# Side-chain changes in a nanobody against a Bacillaceae flagellar protein

The site on this flagellar protein from Bacillaceae poses a mixed chemical problem. Its helices and adjoining loops interleave leucines, isoleucines and a tryptophan with glutamines and charges of both signs. A binder has to cover the greasy parts without stranding polar groups or crowding like charges together.

The structures and outcomes below are computed predictions, plausible but never checked by experiment.

Target sequence: MSEAQKLLTNLLLLTEEIIQQANAIHPSMKENAPKQLERVQSLLDQRECVIKELDALLKLRRNEDGGQQALRWNEDEQQQIKRLQTLERTLQVKMGSLHQSFSKQMHRIHETKSMSKKYIAAYQTIATDGSFIDKRK

Starting nanobody: QVQLVESGGGLVQVGGSLRLSCVVSGSVFSLSPVGWYRQAPGKRREMVADIYLTSSTNYAGSVKGRFTISRDNAKKTSYLQMNNVKPEDTGVYYCRLENDGSYWGQGTQVTVSS

Predicted structure:
Amino acid sequence: MSEAQKLLTNLLLLTEEIIQQANAIHPSMKENAPKQLERVQSLLDQRECVIKELDALLKLRRNEDGGQQALRWNEDEQQQIKRLQTLERTLQVKMGSLHQSFSKQMHRIHETKSMSKKYIAAYQTIATDGSFIDKRK
Amino acid sequence: QVQLVESGGGLVQVGGSLRLSCVVSGSVFSLSPVGWYRQAPGKRREMVADIYLTSSTNYAGSVKGRFTISRDNAKKTSYLQMNNVKPEDTGVYYCRLENDGSYWGQGTQVTVSS
Repeated sequence: MSEAQKLLTNLLLLTEEIIQQANAIHPSMKENAPKQLERVQSLLDQRECVIKELDALLKLRRNEDGGQQALRWNEDEQQQIKRLQTLERTLQVKMGSLHQSFSKQMHRIHETKSMSKKYIAAYQTIATDGSFIDKRK
Repeated sequence: QVQLVESGGGLVQVGGSLRLSCVVSGSVFSLSPVGWYRQAPGKRREMVADIYLTSSTNYAGSVKGRFTISRDNAKKTSYLQMNNVKPEDTGVYYCRLENDGSYWGQGTQVTVSS
């Protein structure tokens, strides 16, 4: 298994774990423990690190081969990316549902001021990003 | 159903600036390097710049120091900032997802007037 395939396998495993954790998140904010959200954020950070390692690997491939084709994933790597794309769509649907639910609750909480700013900030980070692979800084 | 839409082209004077955008849908954008290409009339399409998954970049010699490629993975968008443009920069500009090379946009025309 190539180094790229190992990194893509790590991305697949992390994404599956995020989906599992997201499925355990209750749509009512008050039913969730703060550590659940911290765990999801930790897994997202780990995915970002793996993407940076893949970036470095592509750069190394190009330096060795010297061509534009070094930027392309090979057939086995593309199959892993197709699998990852399927998982990403599943995750985006789940997080979109949670985002919608949390946005309504964040509006109501703001009006009643019934939760600490700390919890509101944590939920807003998840609610506003929408996509984990395409998360911007 | 990957789609790429380039925009931001137009008429620009020699020495001027222009920013092109490429919005991508239907892909894992963050796992594909992005390339920008251009084609002048009667010439072959040539690479202008590419960007790896995050921020590492490469440029054609003819545009180094004048053009800057960037990407915003949250918006699934790549940008090509064109500064100090020259008549030789005239052409249709295309973006491409480099992971399999099959997906191109319709292109956006850049015309540099003297």

Numbering runs sequentially along each chain, without an antibody scheme. Every change is in the nanobody, and each mutant was compared with its parent, the best design up to that point.

## 1. G26S and D100Y

This mutant ranked lower than the starting design, which remained the parent. In CDR1, the backbone of Gly26 had hydrogen-bonded to target Gln85, whereas serine only grazed it. In CDR3, Asp100 had made little contact, and tyrosine merely brushed target Ile81. The backbone pairing of binder Asn99 with target Trp73 also disappeared, so hydrogen bonds were apparently given up for little return.

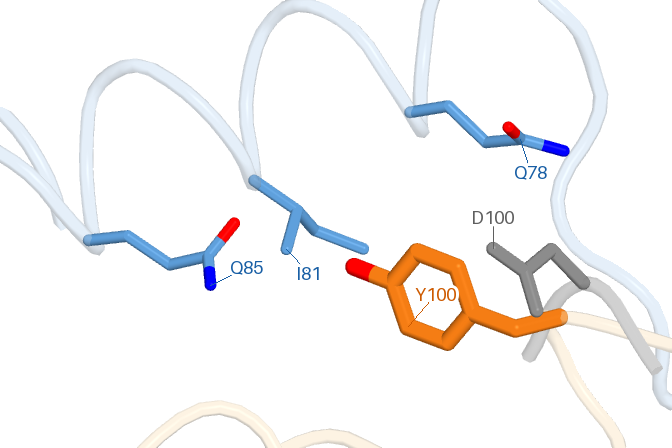
D100Y near target Gln78, Ile81 and Gln85, with the old side chain gray, the new one orange and target residues blue. Only one of the repeated predictions is pictured each time, with dashes for its possible hydrogen bonds; the text counts only contacts that most of the models share.

## 2. V28E and R96Y

The pair was predicted to strengthen binding and became the parent. Val28 in CDR1 had packed against target Gln85; glutamate added a backbone hydrogen bond there and reached Glu88 and Arg89. Arg96 in CDR3 had sat near the like charge of target Arg72, while tyrosine lay against Ala70 and hydrogen-bonded to the Leu71 backbone. Relief of repulsion plausibly helped, but the pose shifted and neither change was tested alone.

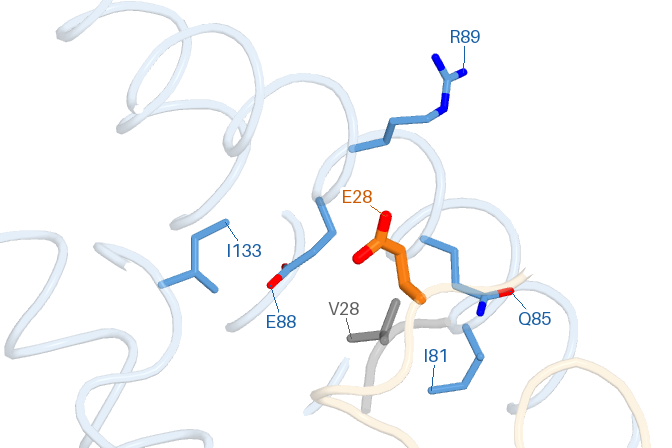
V28E with target Ile81, Gln85, Glu88, Arg89 and Ile133.

## 3. Y96I and S102G

The calculation strongly disfavored these CDR3 changes. Isoleucine lost the tyrosine's contacts with target Ala70 and Leu71, and glycine lost the hydrogen bond from Ser102 to target Arg72. Neither found a steady partner. Both changes removed a hydroxyl, which probably loosened the hold on this target loop.

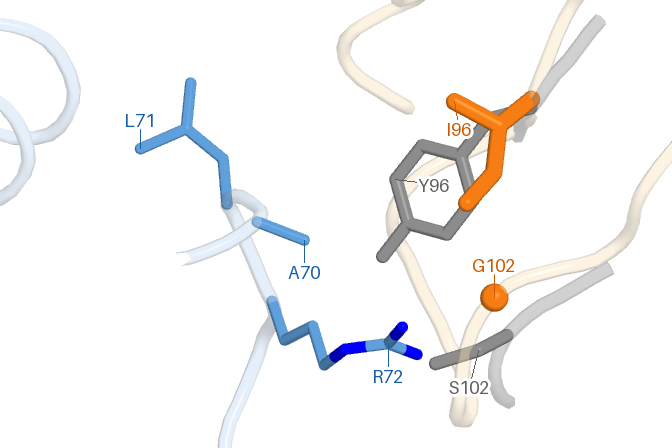
Y96I and S102G beside target Ala70, Leu71 and Arg72.

## 4. L31Y and N58Q

Together these were predicted to be neutral, and the parent was kept. Leu31 in CDR1 had touched target Ile51 and Leu84. Tyrosine packed against Leu11, Ile81, Leu84 and Ile133 and hydrogen-bonded to Arg47 and Glu88. In CDR2, Gln58 traded packing on target Arg62 for a hydrogen bond to Asn63. Binder Ser27, Glu28 and Ser30 lost contacts, perhaps offsetting the gains.

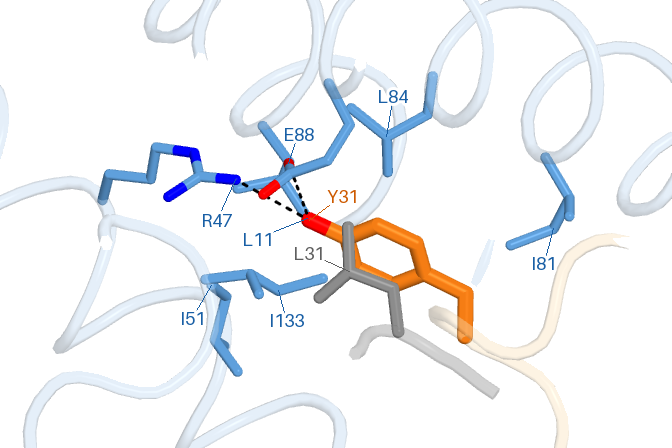
L31Y among target Leu11, Arg47, Ile51, Ile81, Leu84, Glu88 and Ile133.

## 5. S27N and T54S

This mutant scored above the parent and replaced it. Asn27 in CDR1 gave up serine's hydrogen bond to target Gln85. In CDR2, Ser54 kept the backbone hydrogen bond to target Asp55, lost threonine's other contacts with it, and gained a hydrogen bond to Arg136. The benefit may have been indirect, since the backbones of binder Ser30 and Leu31 now bonded to target Gln85 and Trp73, respectively.

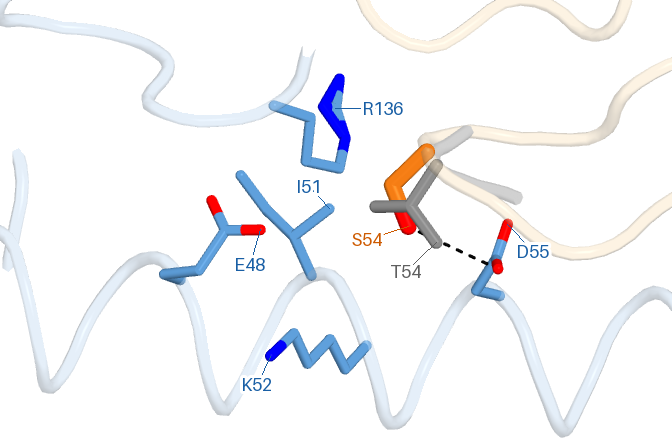
T54S with target Glu48, Ile51, Lys52, Asp55 and Arg136.

## 6. P33I, N99I and D100Y

The combination was predicted to weaken binding and was dropped. Ile33 in CDR1 kept proline's contacts with target Leu58 and Leu71 and added Arg62. Ile99 retained a backbone hydrogen bond to target Trp73 but lost asparagine's bond to Gln78. Tyr100 spread from target Gln78 across Trp73, Ile81 and Lys82. However, the pose moved and binder Ser30 lost its bonds to Gln85 and Glu88, which the extra packing apparently could not repay.

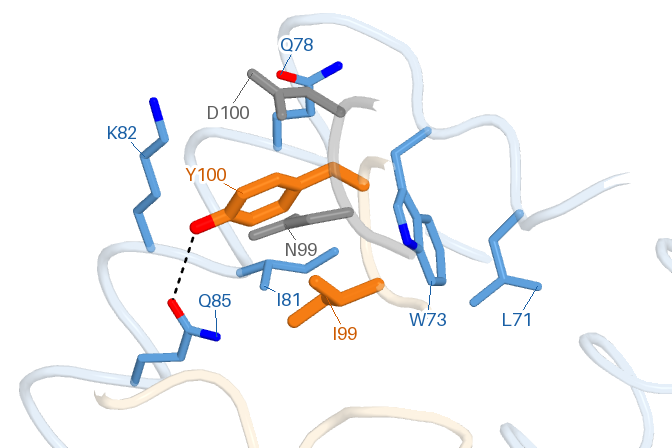
D100Y and N99I near target Leu71, Trp73, Gln78, Ile81, Lys82 and Gln85.

## 7. N27S, N99I and D100Y

This set ranked far lower than the parent. Position 27 stayed at the fringe of the interface. Ile99 packed on target Ile81 but no longer bonded to Trp73 or Gln78, while Tyr100 left Gln78 to touch Lys82 and hydrogen-bond to Gln85. Binder Ser30 again lost its bonds. Letting go of Trp73 at position 99 may explain the steeper fall than in the previous mutant.

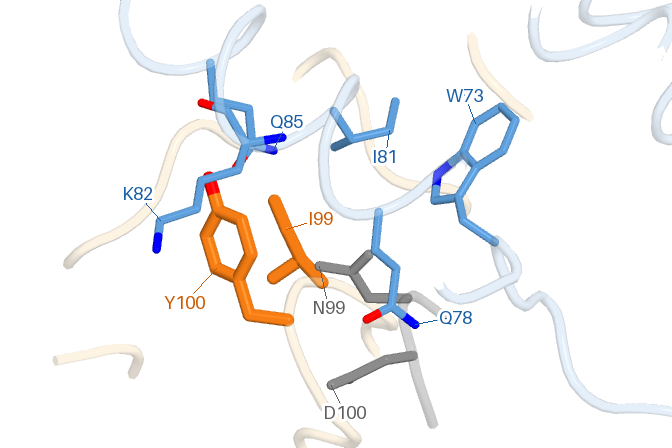
N99I and D100Y with target Trp73, Gln78, Ile81, Lys82 and Gln85.

## 8. S30N, L31F and N99Q

These scored level with the parent and were not adopted. Asn30 kept the backbone bond to target Gln85 but packed against Glu88 where serine had hydrogen-bonded. Phe31 still touched target Leu11 and Leu84, exchanging Ile81 for Ile51 and Glu88. Gln99 gave up the pairing with target Trp73 but bonded to Gln78 and Gln85. Again an aromatic ring seemed to fit at 31, with no net gain.

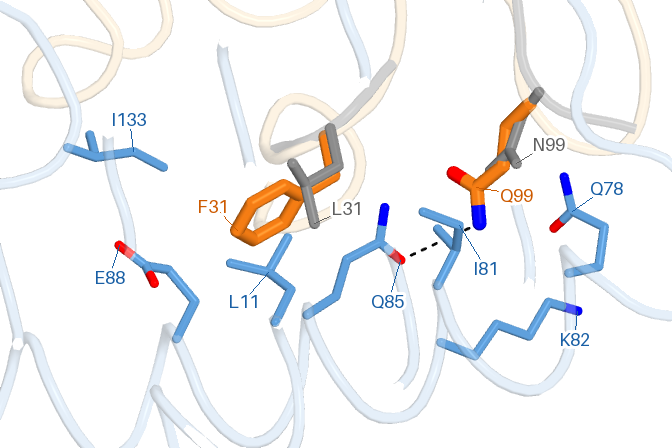
L31F and N99Q with target Leu11, Gln78, Ile81, Lys82, Gln85, Glu88 and Ile133.

## 9. P33I and Y96R

This pair was predicted to be deleterious. Where proline had rested on target Leu58 and Leu71, isoleucine found no lasting contact. Tyr96, which in this parent lay against target Gln68, became an arginine that only skimmed Gln69. Framework Tyr37 of the binder also let go of Gln68, suggesting a weaker grip on the loop.

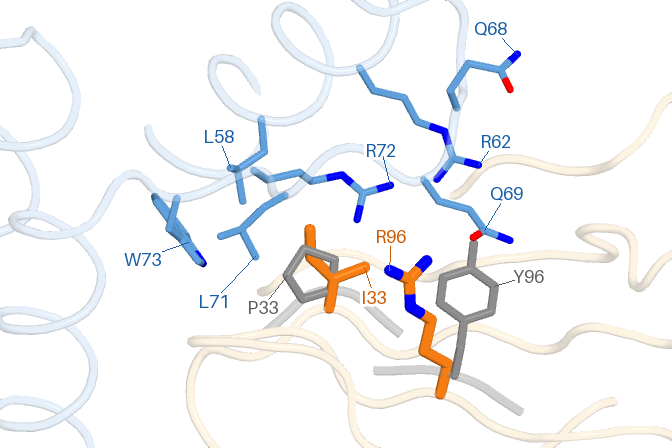
P33I and Y96R with target Leu58, Arg62, Gln68, Gln69, Leu71, Arg72 and Trp73.

## 10. L53V, S55R and Y96S

The mutant scored far below the parent. Leu53 in CDR2 had nestled among target Leu54, Asp55, Leu58 and Trp73; in a shifted pose, the shorter valine touched Ile51 and Ile133 instead. Arg55 formed a salt bridge with target Asp134, but positions 53 and 55 both lost their backbone bonds to target Asp55. Ser96 made no stable contact. The new ion pair was probably poor compensation for these losses.

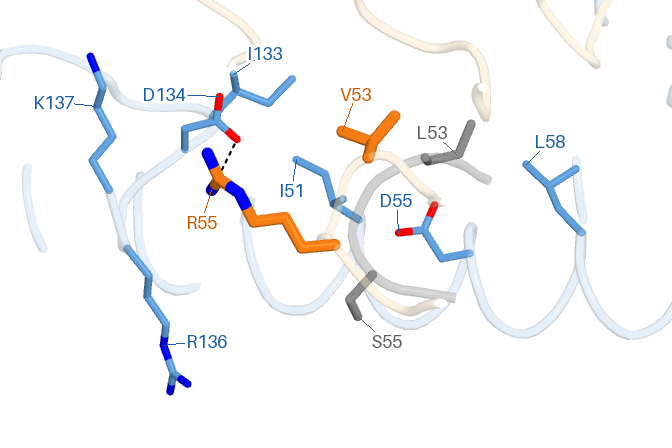
L53V and S55R with target Ile51, Asp55, Leu58, Ile133, Asp134, Arg136 and Lys137.

## 11. Y96R and D100Y

These changes were heavily disfavored by the calculation. Arg96 lost the packing on target Gln68 and found no replacement, and Tyr100 gave up Gln78 for a glancing contact with Trp73. Binder Ser30 and Leu31 also lost contacts. Every mutant carrying D100Y had fallen below its parent, although the change never appeared alone.

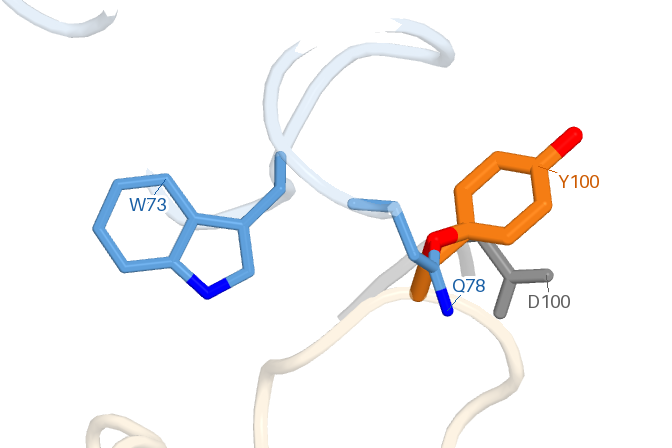
D100Y beside target Trp73 and Gln78.

## 12. N27S and Y96R

Restoring these two starting residues ranked lower than the parent. Position 27 hardly touched the target either way, while Arg96 left target Gln68 and only brushed Ala70. Binder Tyr37 lost Gln68 too, and Leu31 lost its backbone bond to target Trp73. The contacts point toward position 96 as the likelier cause.

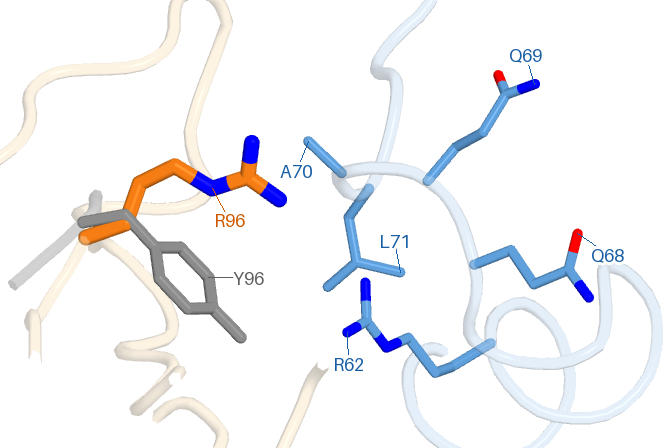
Y96R with target Arg62, Gln68, Gln69, Ala70 and Leu71.

## 13. S55N and Y96R

The calculation disfavored this pair, so the parent stayed. Asn55 lost serine's backbone bond to target Asp55, and Arg96 moved from target Gln68 to Ala70. The pose shifted, and binder Ser30 lost its hydrogen bonds. Arginine may have been hard to settle beside a loop flanked by target Arg62 and Arg72.

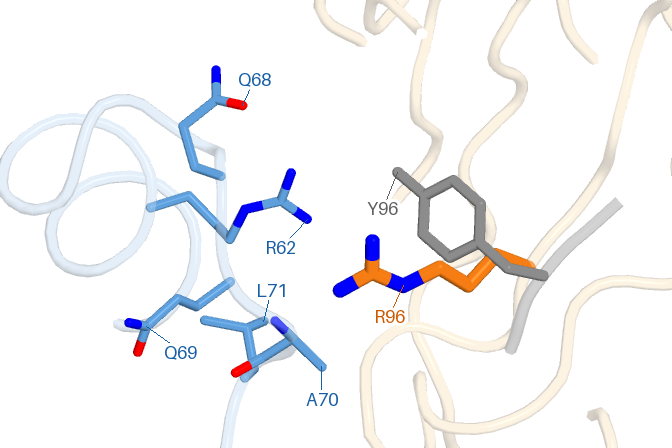
Y96R shown against target Arg62, Gln68, Gln69, Ala70 and Leu71.

## 14. N27S, P33I and S55N

This combination was predicted to be beneficial and became the parent. Ser27 had no steady contact. Ile33 covered target Leu58 and Leu71, as proline had, and also reached Trp73. Asn55 exchanged the backbone bond to target Asp55 for packing on Arg136, and binder Tyr37 gained a hydrogen bond to Arg62.

Each change had appeared in lower-ranking mutants, but always alongside Y96R or the N99I and D100Y pair. Fuller hydrophobic coverage may have helped here, though no single change can take the credit.

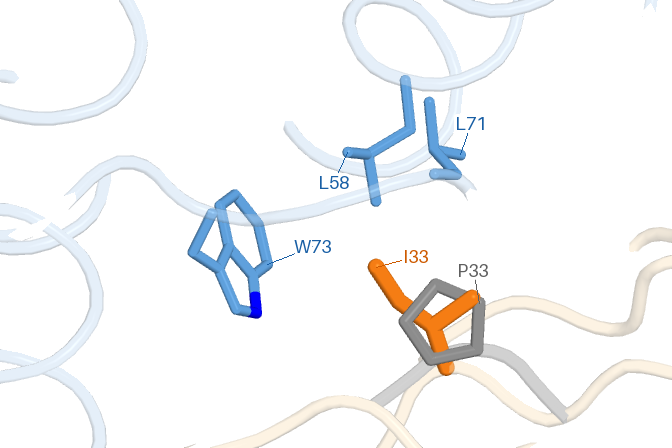
P33I against target Leu58, Leu71 and Trp73.

## 15. Y96R and E98D

The pair was predicted to be roughly neutral and was not carried forward. Tyr96 had lain on target Ala70 and Leu71; arginine instead hydrogen-bonded to the backbones of Gly67 and Gln69, close to the positive Arg62. In CDR3, Glu98 had engaged target Arg72, Trp73 and Gln78, whereas the shorter aspartate formed a salt bridge with Arg62. That may have eased the repulsion, making Arg96 tolerable in this setting.

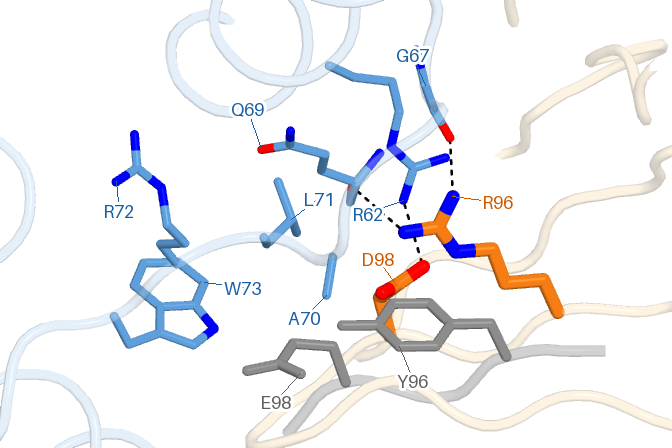
Y96R and E98D with target Arg62, Gly67, Gln69, Ala70, Leu71, Arg72 and Trp73.

## 16. S56Q and T57A

These CDR2 changes scored below the parent. Ser56 had hydrogen-bonded to target Asp55, but the longer glutamine only grazed Asp55 and Lys59. Alanine gave up the faint contact between Thr57 and Lys59. Binder Ile33 also lost target Leu58, and Tyr37 and Met47 lost Arg62. A short hydroxyl side chain probably suited the acidic partner better.

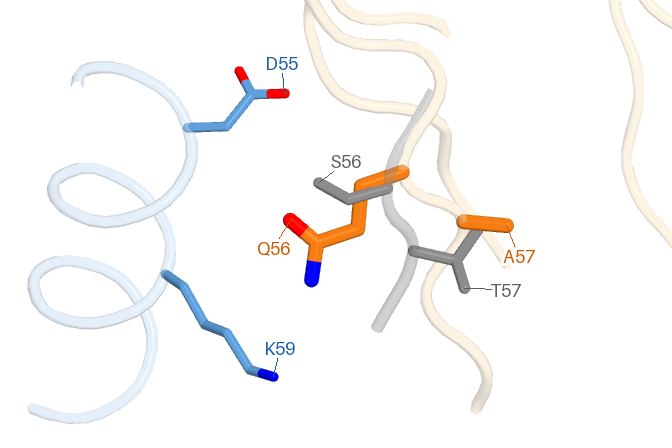
S56Q and T57A near target Asp55 and Lys59.

## 17. I33Q and L53K

This mutant ranked far lower, and the parent was retained. Ile33 had covered target Leu58, Leu71 and Trp73, while Leu53 had packed on Trp73 and bonded through its backbone to Asp55. No reliable pose emerged for the mutant, so its contacts are unknown. Burying an amide and a charge against this hydrophobic patch would likely be costly.

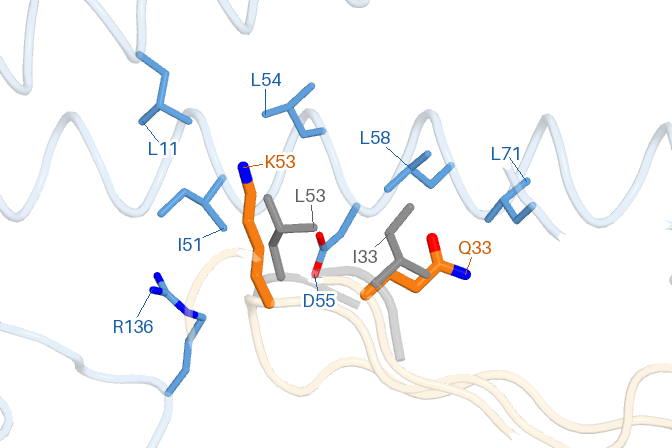
L53K and I33Q, laid onto the parent's pose, with target Leu11, Ile51, Leu54, Asp55, Leu58, Leu71 and Arg136.

## What this target wants from a binder

The best design was mutant 14, carrying V28E, P33I, T54S, S55N and R96Y. It ranked far higher than the start, with a confidently predicted interface.

Final nanobody: QVQLVESGGGLVQVGGSLRLSCVVSGSEFSLSIVGWYRQAPGKRREMVADIYLSNSTNYAGSVKGRFTISRDNAKKTSYLQMNNVKPEDTGVYYCYLENDGSYWGQGTQVTVSS

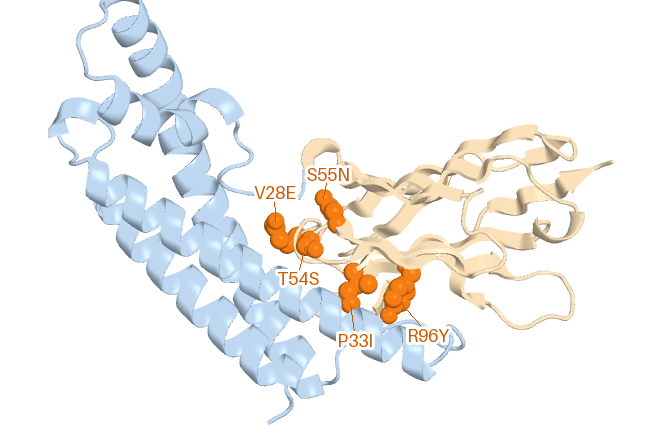
The final complex, with the target pale blue, the binder pale orange and side chains that differ from the start as orange spheres.

The predictions favor hydrophobic side chains at binder positions 33 and 53, here isoleucine and leucine, which together with Tyr52 covered target Leu58, Leu71 and Trp73. Position 31, against target Leu84, accepted leucine or an aromatic ring.

Around this core, they favor serines at 54 and 56 bonding to target Asp55, and Asp50 paired with target Arg62. Along the target's loop, they favor Tyr96 on Ala70 and Leu71, Glu98 at Trp73, and Ser102 at Arg72.

The calculations argue against polar or charged residues at 33 and 53, shorter side chains at 53 and 96, glutamine at 56, isoleucine at 99 and tyrosine at 100. Arginine at 96 held level only alongside Asp98. All these changes came in combinations, so each preference remains an inference.